# Recognition of a bacterial TonB family protein by a minibinder

A tyrosine in a long loop distinguished this site on a bacterial TonB family protein. The starting design, a 79-residue minibinder, surrounded it with side chains and paired one of its own strands with a nearby target strand.

Target sequence: MTSSDDGRPIPYAQVRVMGDSISDWTDDAGAYRLEGLTRGPWRIRVVHPGHDSLDLRVVVPGDRAVRLDVTLAARPGPSVDALSDFEPFQVAYTLPALLNPAEVSHMIQQQYPAELAARGIGGEAVLRLWLDERGRVVRSLLSASSGQAALDSIALSISEQMRFRPAKNRDQMVRVIVRIPVLFTVPDSVRRAGRPGPPG

Starting binder sequence: MIRIIFRVPIKGNGPDFGFYALSELKKQYPDIKIVGHMADMVDGIFEIEVEVKASKEERLKITNQFFEFFREAEKKASQ

Computed backbone of the complex, before any changes:
Amino acid sequence: MTSSDDGRPIPYAQVRVMGDSISDWTDDAGAYRLEGLTRGPWRIRVVHPGHDSLDLRVVVPGDRAVRLDVTLAARPGPSVDALSDFEPFQVAYTLPALLNPAEVSHMIQQQYPAELAARGIGGEAVLRLWLDERGRVVRSLLSASSGQAALDSIALSISEQMRFRPAKNRDQMVRVIVRIPVLFTVPDSVRRAGRPGPPG
Amino acid sequence: MIRIIFRVPIKGNGPDFGFYALSELKKQYPDIKIVGHMADMVDGIFEIEVEVKASKEERLKITNQFFEFFREAEKKASQ
């Protein structure tokens, strides 16, 4: 997954199936994988801060994996030249960004309870994370349950290993709270029975 | 002292306009201080929590002034 502005990878974008709990997050290369899609048409929504969301249609051809390469349009910011009559206004707030999305995705896959995955049970846990001035998670709370206490507990445990680029306000790194989803998507290999998953 | 939470969109440089609005409010409420801020990536909302020496009756006035400054910055940026 890449930005249309500069062709660079978009890490930490959410790719989710409309009307289902299936989703994934892009890694540091902008790569993602949706697993557990049965044959037929699906609608997919891609969301990332600072880009326009994108809705896509894909037809899954059965037991074969489908590669869908996505380009998001960057949402342009307002022109700073139009603010010359104000007190000096600088576009200087930088949102925190997850630095280890591949490691997080790997931990989600490794810690997914096999019994829940075999039964097709997933969900979305929403976490509230306190980030320090270095982008380290110093506190985590469950903001919204996935519907499964086991998945919620795993999401909280994984959050301790998340590392963020710190939020920056002008020239200062600042503490910030983030509210983020952690999505548990049934692996494609489990849904289709016998198909090997990617290495963990 | 009262606490107020201002909620603005993340999109369209909302955080920058929010901090601009606070800088303008500080001219009228010089004791205003930021006690925290949150980026809600699920709902696309940026929250700025402040503490200010004001009465509870002034909460609505201060909130309206914040959004007046916010919209002013937003409008100027779009020209």

All structures and outcomes came from computational assessment of the interface, with nothing measured in the laboratory. Each round introduced substitutions into the best binder so far, called the baseline.

## Round 1

The first variant was p.Pro15Arg + p.Asp16Glu + p.Ala73Glu. In the binder's first helix, Pro15 rested against target Tyr93, and Asp16 hydrogen-bonded to the target backbone at Ala92 and Tyr93. Ala73, in its second helix, had no steady partner.

The modelled interface deteriorated sharply, and no reliable binding arrangement emerged. Longer side chains at positions 15 and 16 may have crowded the target loop.

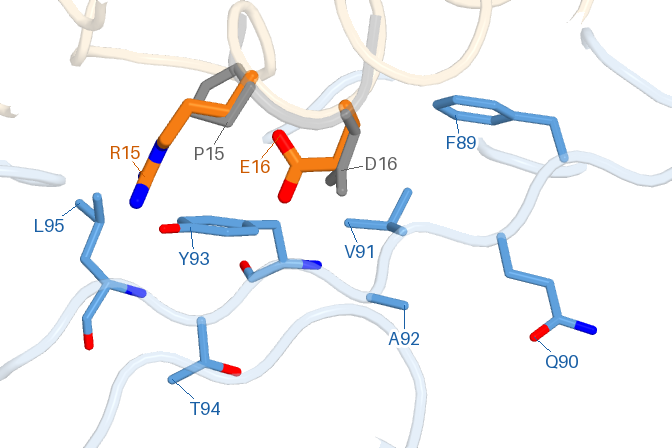
Substitutions p.Pro15Arg + p.Asp16Glu beside target Ala92 and Tyr93, with old side chains gray, new ones orange and target residues blue. These views use one predicted model apiece and draw its polar contacts as dashes; the text goes by what most predictions agree on, which may be fewer bonds.

## Round 2

In p.Asp40Val + p.Phe46Tyr, the binder's second strand gave up a salt bridge to target Arg179, and its third strand altered a ring touching target Tyr93 and Leu95.

A large deterioration of the modelled interface followed, leaving the binder's placement uncertain. Losing the charge pair or burying a hydroxyl could each have been responsible.

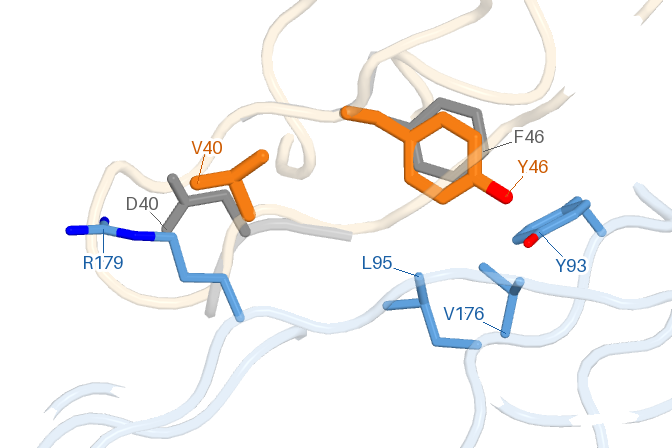
Substitutions p.Asp40Val + p.Phe46Tyr with target Tyr93, Leu95 and Arg179.

## Round 3

Next came p.His37Gln + p.Met41Tyr. Binder His37, on the second strand, touched target Tyr93 and Val176 and hydrogen-bonded to Tyr93 and the backbones of Arg175 and Ile177. Met41, in the following binder loop, touched target Ile180 and shared a backbone hydrogen bond with Arg179.

The modelled interface improved, and both substitutions entered the baseline. Gln37 kept the histidine's contacts except the Arg175 bond. Tyr41 added packing against target Pro49 and Val178 and a hydrogen bond to the Pro96 backbone. These additions plausibly helped, although neither substitution was tested alone.

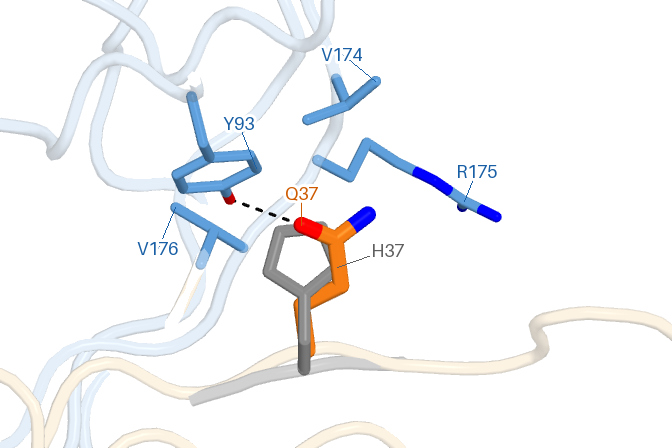
Substitution p.His37Gln among target Tyr93, Arg175 and Val176.

## Round 4

The pair p.Phe17Tyr + p.Val42Met changed a first-helix ring lying against target Leu83 and a loop valine touching target Val126, Arg179 and Ile180.

The modelled interface deteriorated. Binder Met42 additionally reached target Pro181, but Tyr17 held no steady contact. The lost packing, or methionine's flexibility, may have outweighed the gain.

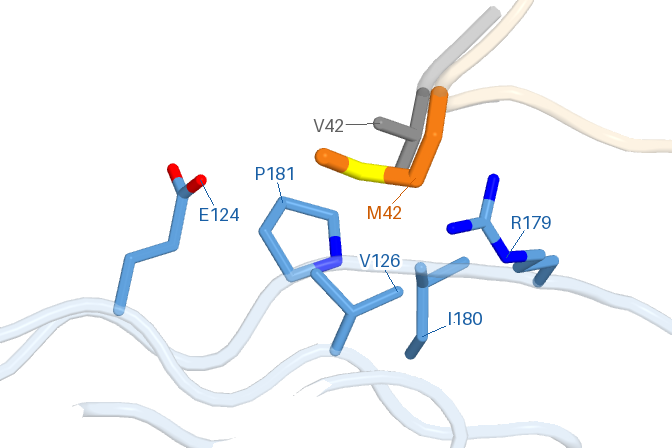
Substitution p.Val42Met near target Val126, Ile180 and Pro181.

## Round 5

With p.Val42Asn + p.Lys76Met, the valine beside target Val126, Arg179 and Ile180 changed again, along with a second-helix lysine lacking a stable partner.

The modelled interface deteriorated severely, and the binder could not be placed with confidence. Polar asparagine probably suited this largely hydrophobic patch poorly.

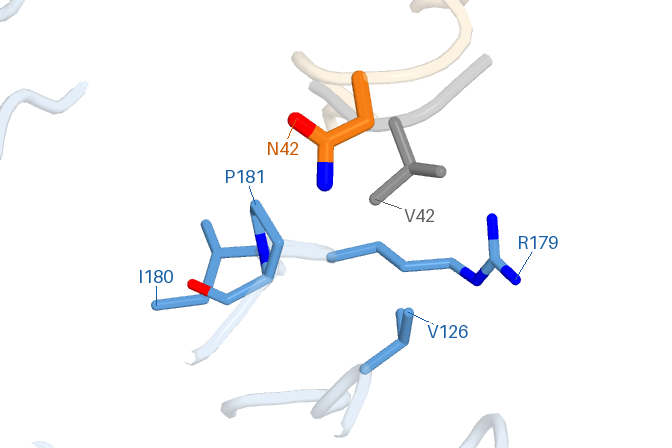
Substitution p.Val42Asn with target Val126, Arg179 and Ile180.

## Round 6

This round combined p.Lys11Arg + p.Phe46Ile + p.Ala73Asn. The binder's loop residue Lys11 touched target Arg75, its Phe46 met target Tyr93 and Leu95, and its Ala73 made no lasting contact.

The modelled interface deteriorated greatly, with the binder docked differently. Ile46 retained only target Leu95, while Arg11 and Asn73 had no steady partners. Together with round 2, this suggested a preference for phenylalanine at position 46.

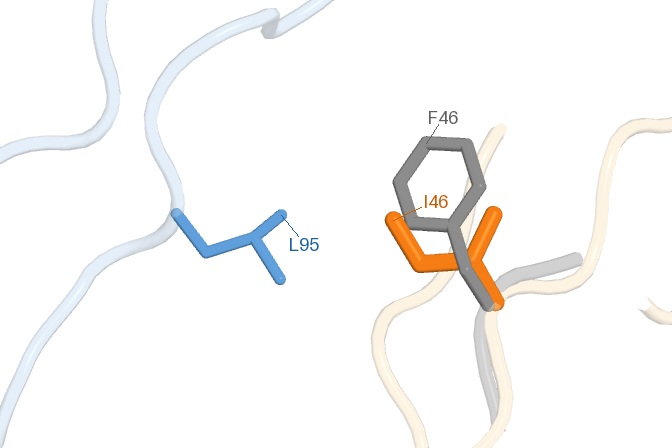
Substitution p.Phe46Ile beside target Leu95.

## Round 7

Two binder aspartates changed in p.Asp16Tyr + p.Asp43Ile. Asp16 touched target Ala92 and hydrogen-bonded to the Tyr93 backbone, while loop residue Asp43 formed a salt bridge with target Arg179.

The result was a steep deterioration of the modelled interface. Tyr16 still touched Ala92, and binder Pro15 gained target Leu95, but both polar links disappeared, which likely explained the decline.

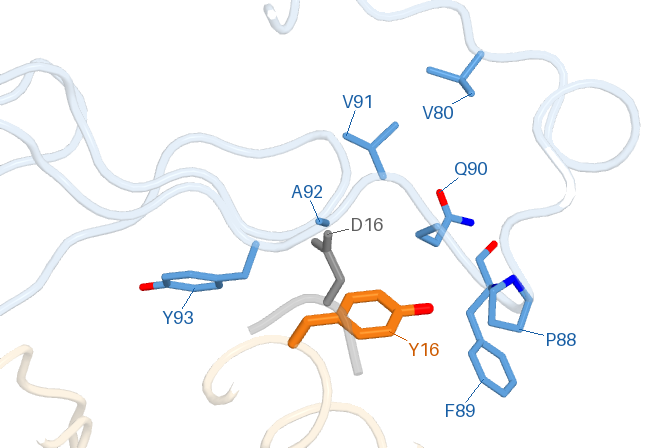
Substitution p.Asp16Tyr alongside target Val91, Ala92 and Tyr93.

## Round 8

The variant p.Gln37Phe + p.Glu72Lys replaced the glutamine that hydrogen-bonded to target Tyr93 and touched Val176, plus a second-helix glutamate without steady contacts.

The modelled interface deteriorated markedly, and the binder shifted. Phe37 packed against target Tyr93 and Val174 and made backbone bonds with Arg175 and Ile177. Unlike histidine or glutamine, it offered Tyr93 no hydrogen bond, possibly a costly loss.

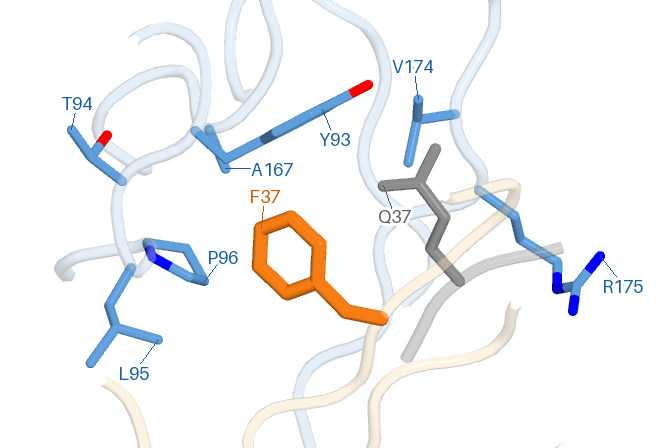
Substitution p.Gln37Phe near target Tyr93, Val174 and Arg175.

## Round 9

In p.Asp43Tyr + p.Ala73Ile, the loop aspartate paired with target Arg179 was exchanged, together with an unengaged second-helix alanine.

Here the modelled interface deteriorated. The binder moved, its Ile73 meeting target Phe89 and its Asp16 bonding to the target backbone at Ala92, while Tyr43 only grazed Arg179. As in round 7, new contacts apparently failed to compensate for the salt bridge.

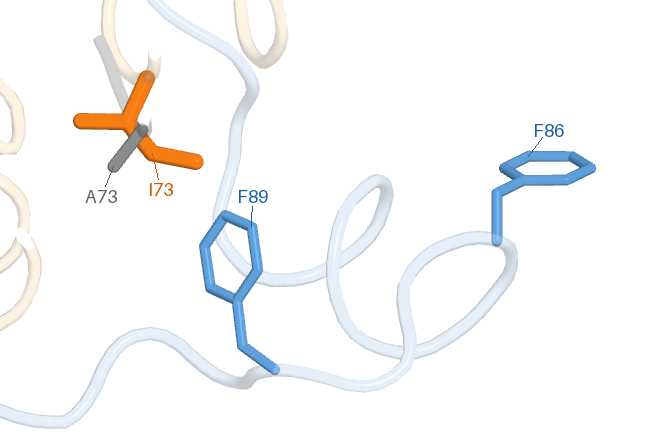
Substitution p.Ala73Ile with target Phe86 and Phe89.

## Round 10

The substitutions were p.Asn13Ser + p.Ala39Pro. Binder loop residue Asn13 brushed target Pro78. On the binder's second strand, Ala39 touched target Pro96 and formed backbone hydrogen bonds with Ile177 and Arg179.

The modelled interface deteriorated heavily. In the shifted complex, Ser13 had no steady contact, and binder Gln37 stopped packing against target Tyr93. Pro39 touched target Leu95, Pro96, Val176 and Val178 but lost the Ile177 bond. Proline lacks an amide hydrogen, so broken strand pairing was the likely cause.

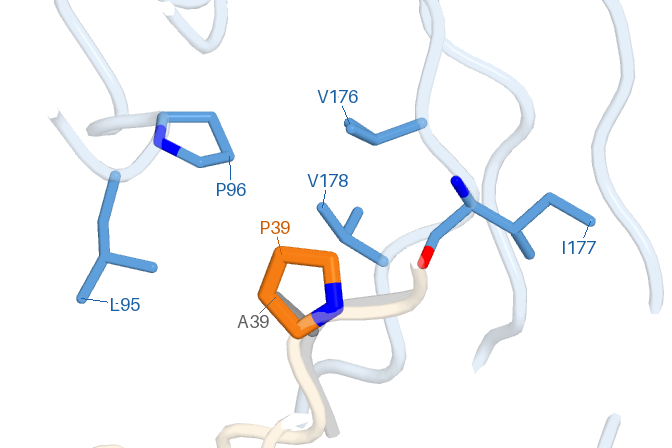
Substitution p.Ala39Pro among target Pro96, Ile177 and Val178.

## Round 11

Two binder rings changed in p.Phe19Val + p.Tyr41Phe. First-helix Phe19 leaned on target Tyr93, while Tyr41 touched target Pro49, Val178 and Ile180 and hydrogen-bonded to the Pro96 backbone.

The modelled interface deteriorated, and the binder shifted. Val19 still reached Tyr93. Phe41 touched Pro96 without hydrogen-bonding to it and lost Pro49. Either the missing hydroxyl or the smaller residue at position 19 could have mattered.

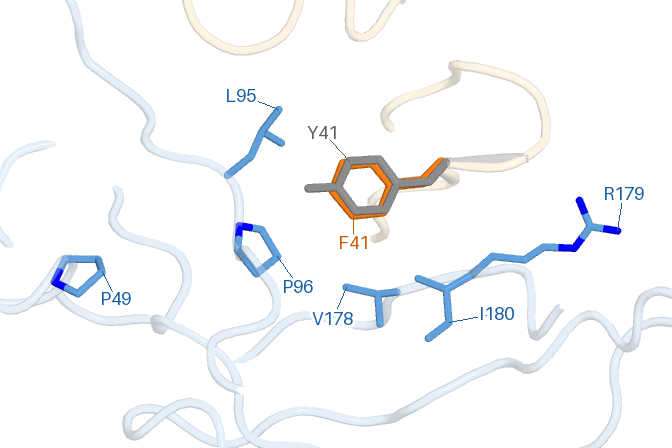
Substitution p.Tyr41Phe with target Pro49, Pro96 and Val178.

## Round 12

The pair p.Pro15Trp + p.Met38Phe enlarged the proline against target Tyr93 and the second-strand methionine against target Ile177.

The modelled interface deteriorated sharply. Yet Trp15 touched target Tyr93 and Leu95 and bonded to the Tyr93 backbone, while Phe38 met target Arg128, Ile177, Val178 and Arg179. The contacts did not explain this result.

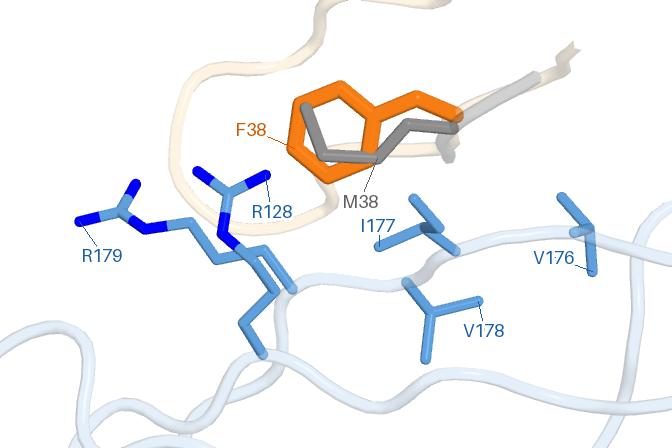
Substitution p.Met38Phe beside target Arg128, Ile177 and Arg179.

## Round 13

With p.Phe19Tyr + p.Tyr41Ile, the binder ring against target Tyr93 gained a hydroxyl, and the tyrosine bonded to target Pro96 became aliphatic.

Deterioration of the modelled interface was severe, and no dependable arrangement was found. Isoleucine lacks tyrosine's reach and hydroxyl, a possible explanation, though Tyr19 may also have contributed.

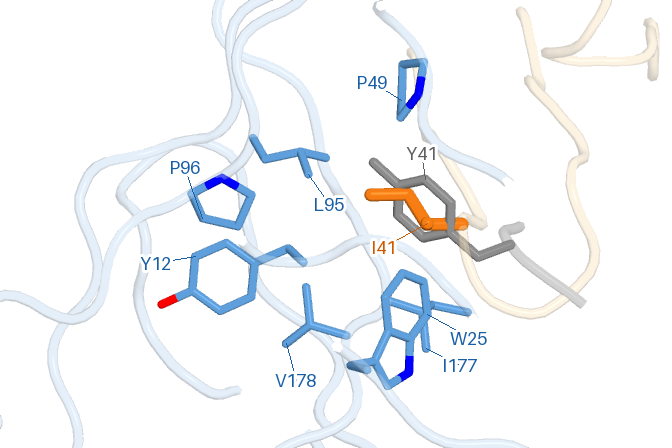
Substitution p.Tyr41Ile near target Pro49, Pro96 and Val178.

## Round 14

The combination p.Ile32Leu + p.Glu72Leu + p.Glu74Lys altered one binder loop residue and two second-helix glutamates, none in steady contact with the target.

The modelled interface improved, and all three were carried forward. The binder shifted, with Leu72 against target Val80 and Leu83 and Lys74 against target Tyr12, while Leu32 stayed unengaged. Binder Phe17 and Phe67 gained target Phe89 and Pro49, respectively. Recruiting the second helix probably broadened the hydrophobic interface.

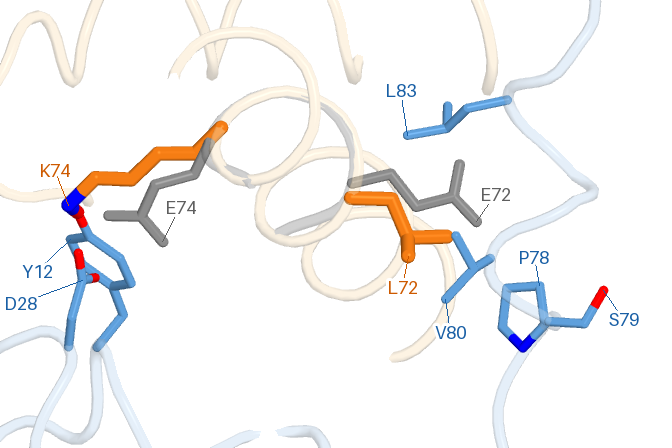
Substitutions p.Glu72Leu + p.Glu74Lys with target Tyr12, Val80 and Leu83.

## Round 15

The next variant was p.Asp16Ser + p.Phe69Met. Binder Asp16 now touched target Phe89 and Val91 and bonded to the Ala92 and Tyr93 backbones. Second-helix Phe69 skimmed target Ala82 and Leu83.

An improvement in the modelled interface made this the baseline. Ser16 kept the Val91 contact and Tyr93 bond, while Met69 only brushed Leu83. Binder Phe17 moved from target Phe89 to Val91, joined there by binder Tyr20, and binder Glu68 reached target Pro49. Smaller side chains may have let both helices settle against the target.

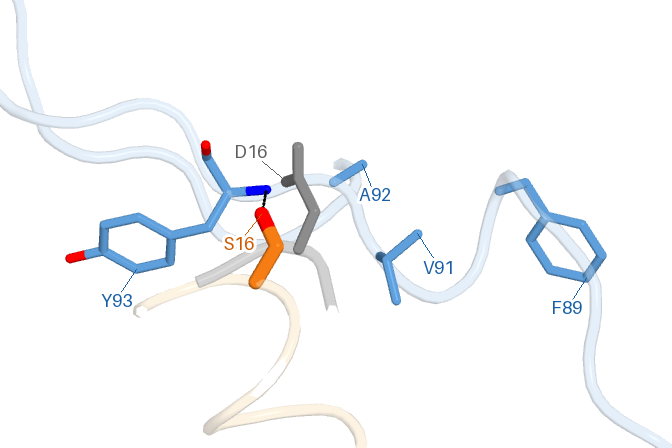
Substitution p.Asp16Ser beside target Val91, Ala92 and Tyr93.

## What the predictions favored

The best design came from round 15 and carried p.Asp16Ser + p.Ile32Leu + p.His37Gln + p.Met41Tyr + p.Phe69Met + p.Glu72Leu + p.Glu74Lys. Its interface was modelled with confidence and had improved greatly over the start.

Final binder sequence: MIRIIFRVPIKGNGPSFGFYALSELKKQYPDLKIVGQMADYVDGIFEIEVEVKASKEERLKITNQFFEMFRLAKKKASQ

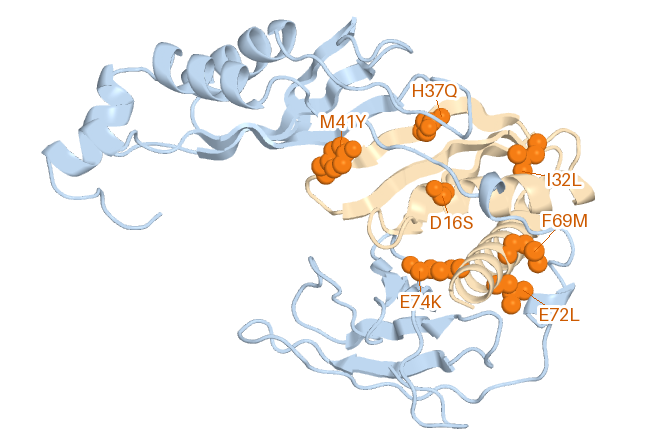
The final complex, with the target pale blue, the binder pale orange and side chains differing from the start as orange spheres.

Because substitutions always came in groups, preferences at single positions remained inferences. Along target Ile177 to Arg179, the predictions favored intact backbone pairing through binder positions 37, 39 and 41, with aspartates at 40 and 43 facing the arginine. They also favored tyrosine at binder position 41, bonded to target Pro96, and a compact hydrophobic residue at 42.

Around target Tyr93, the preferred binder offered proline at 15, a small hydrogen-bonding residue at 16, phenylalanines at 19 and 46, and glutamine at 37. Its second helix presented leucine at 72 to target Val80 and Leu83, and lysine at 74 to target Tyr12.

The predictions argued against proline in the pairing strand, removing the acids beside target Arg179, replacing the binder's rings at 19, 41 or 46, and adding bulk at 15 or 16, even when extra contacts appeared.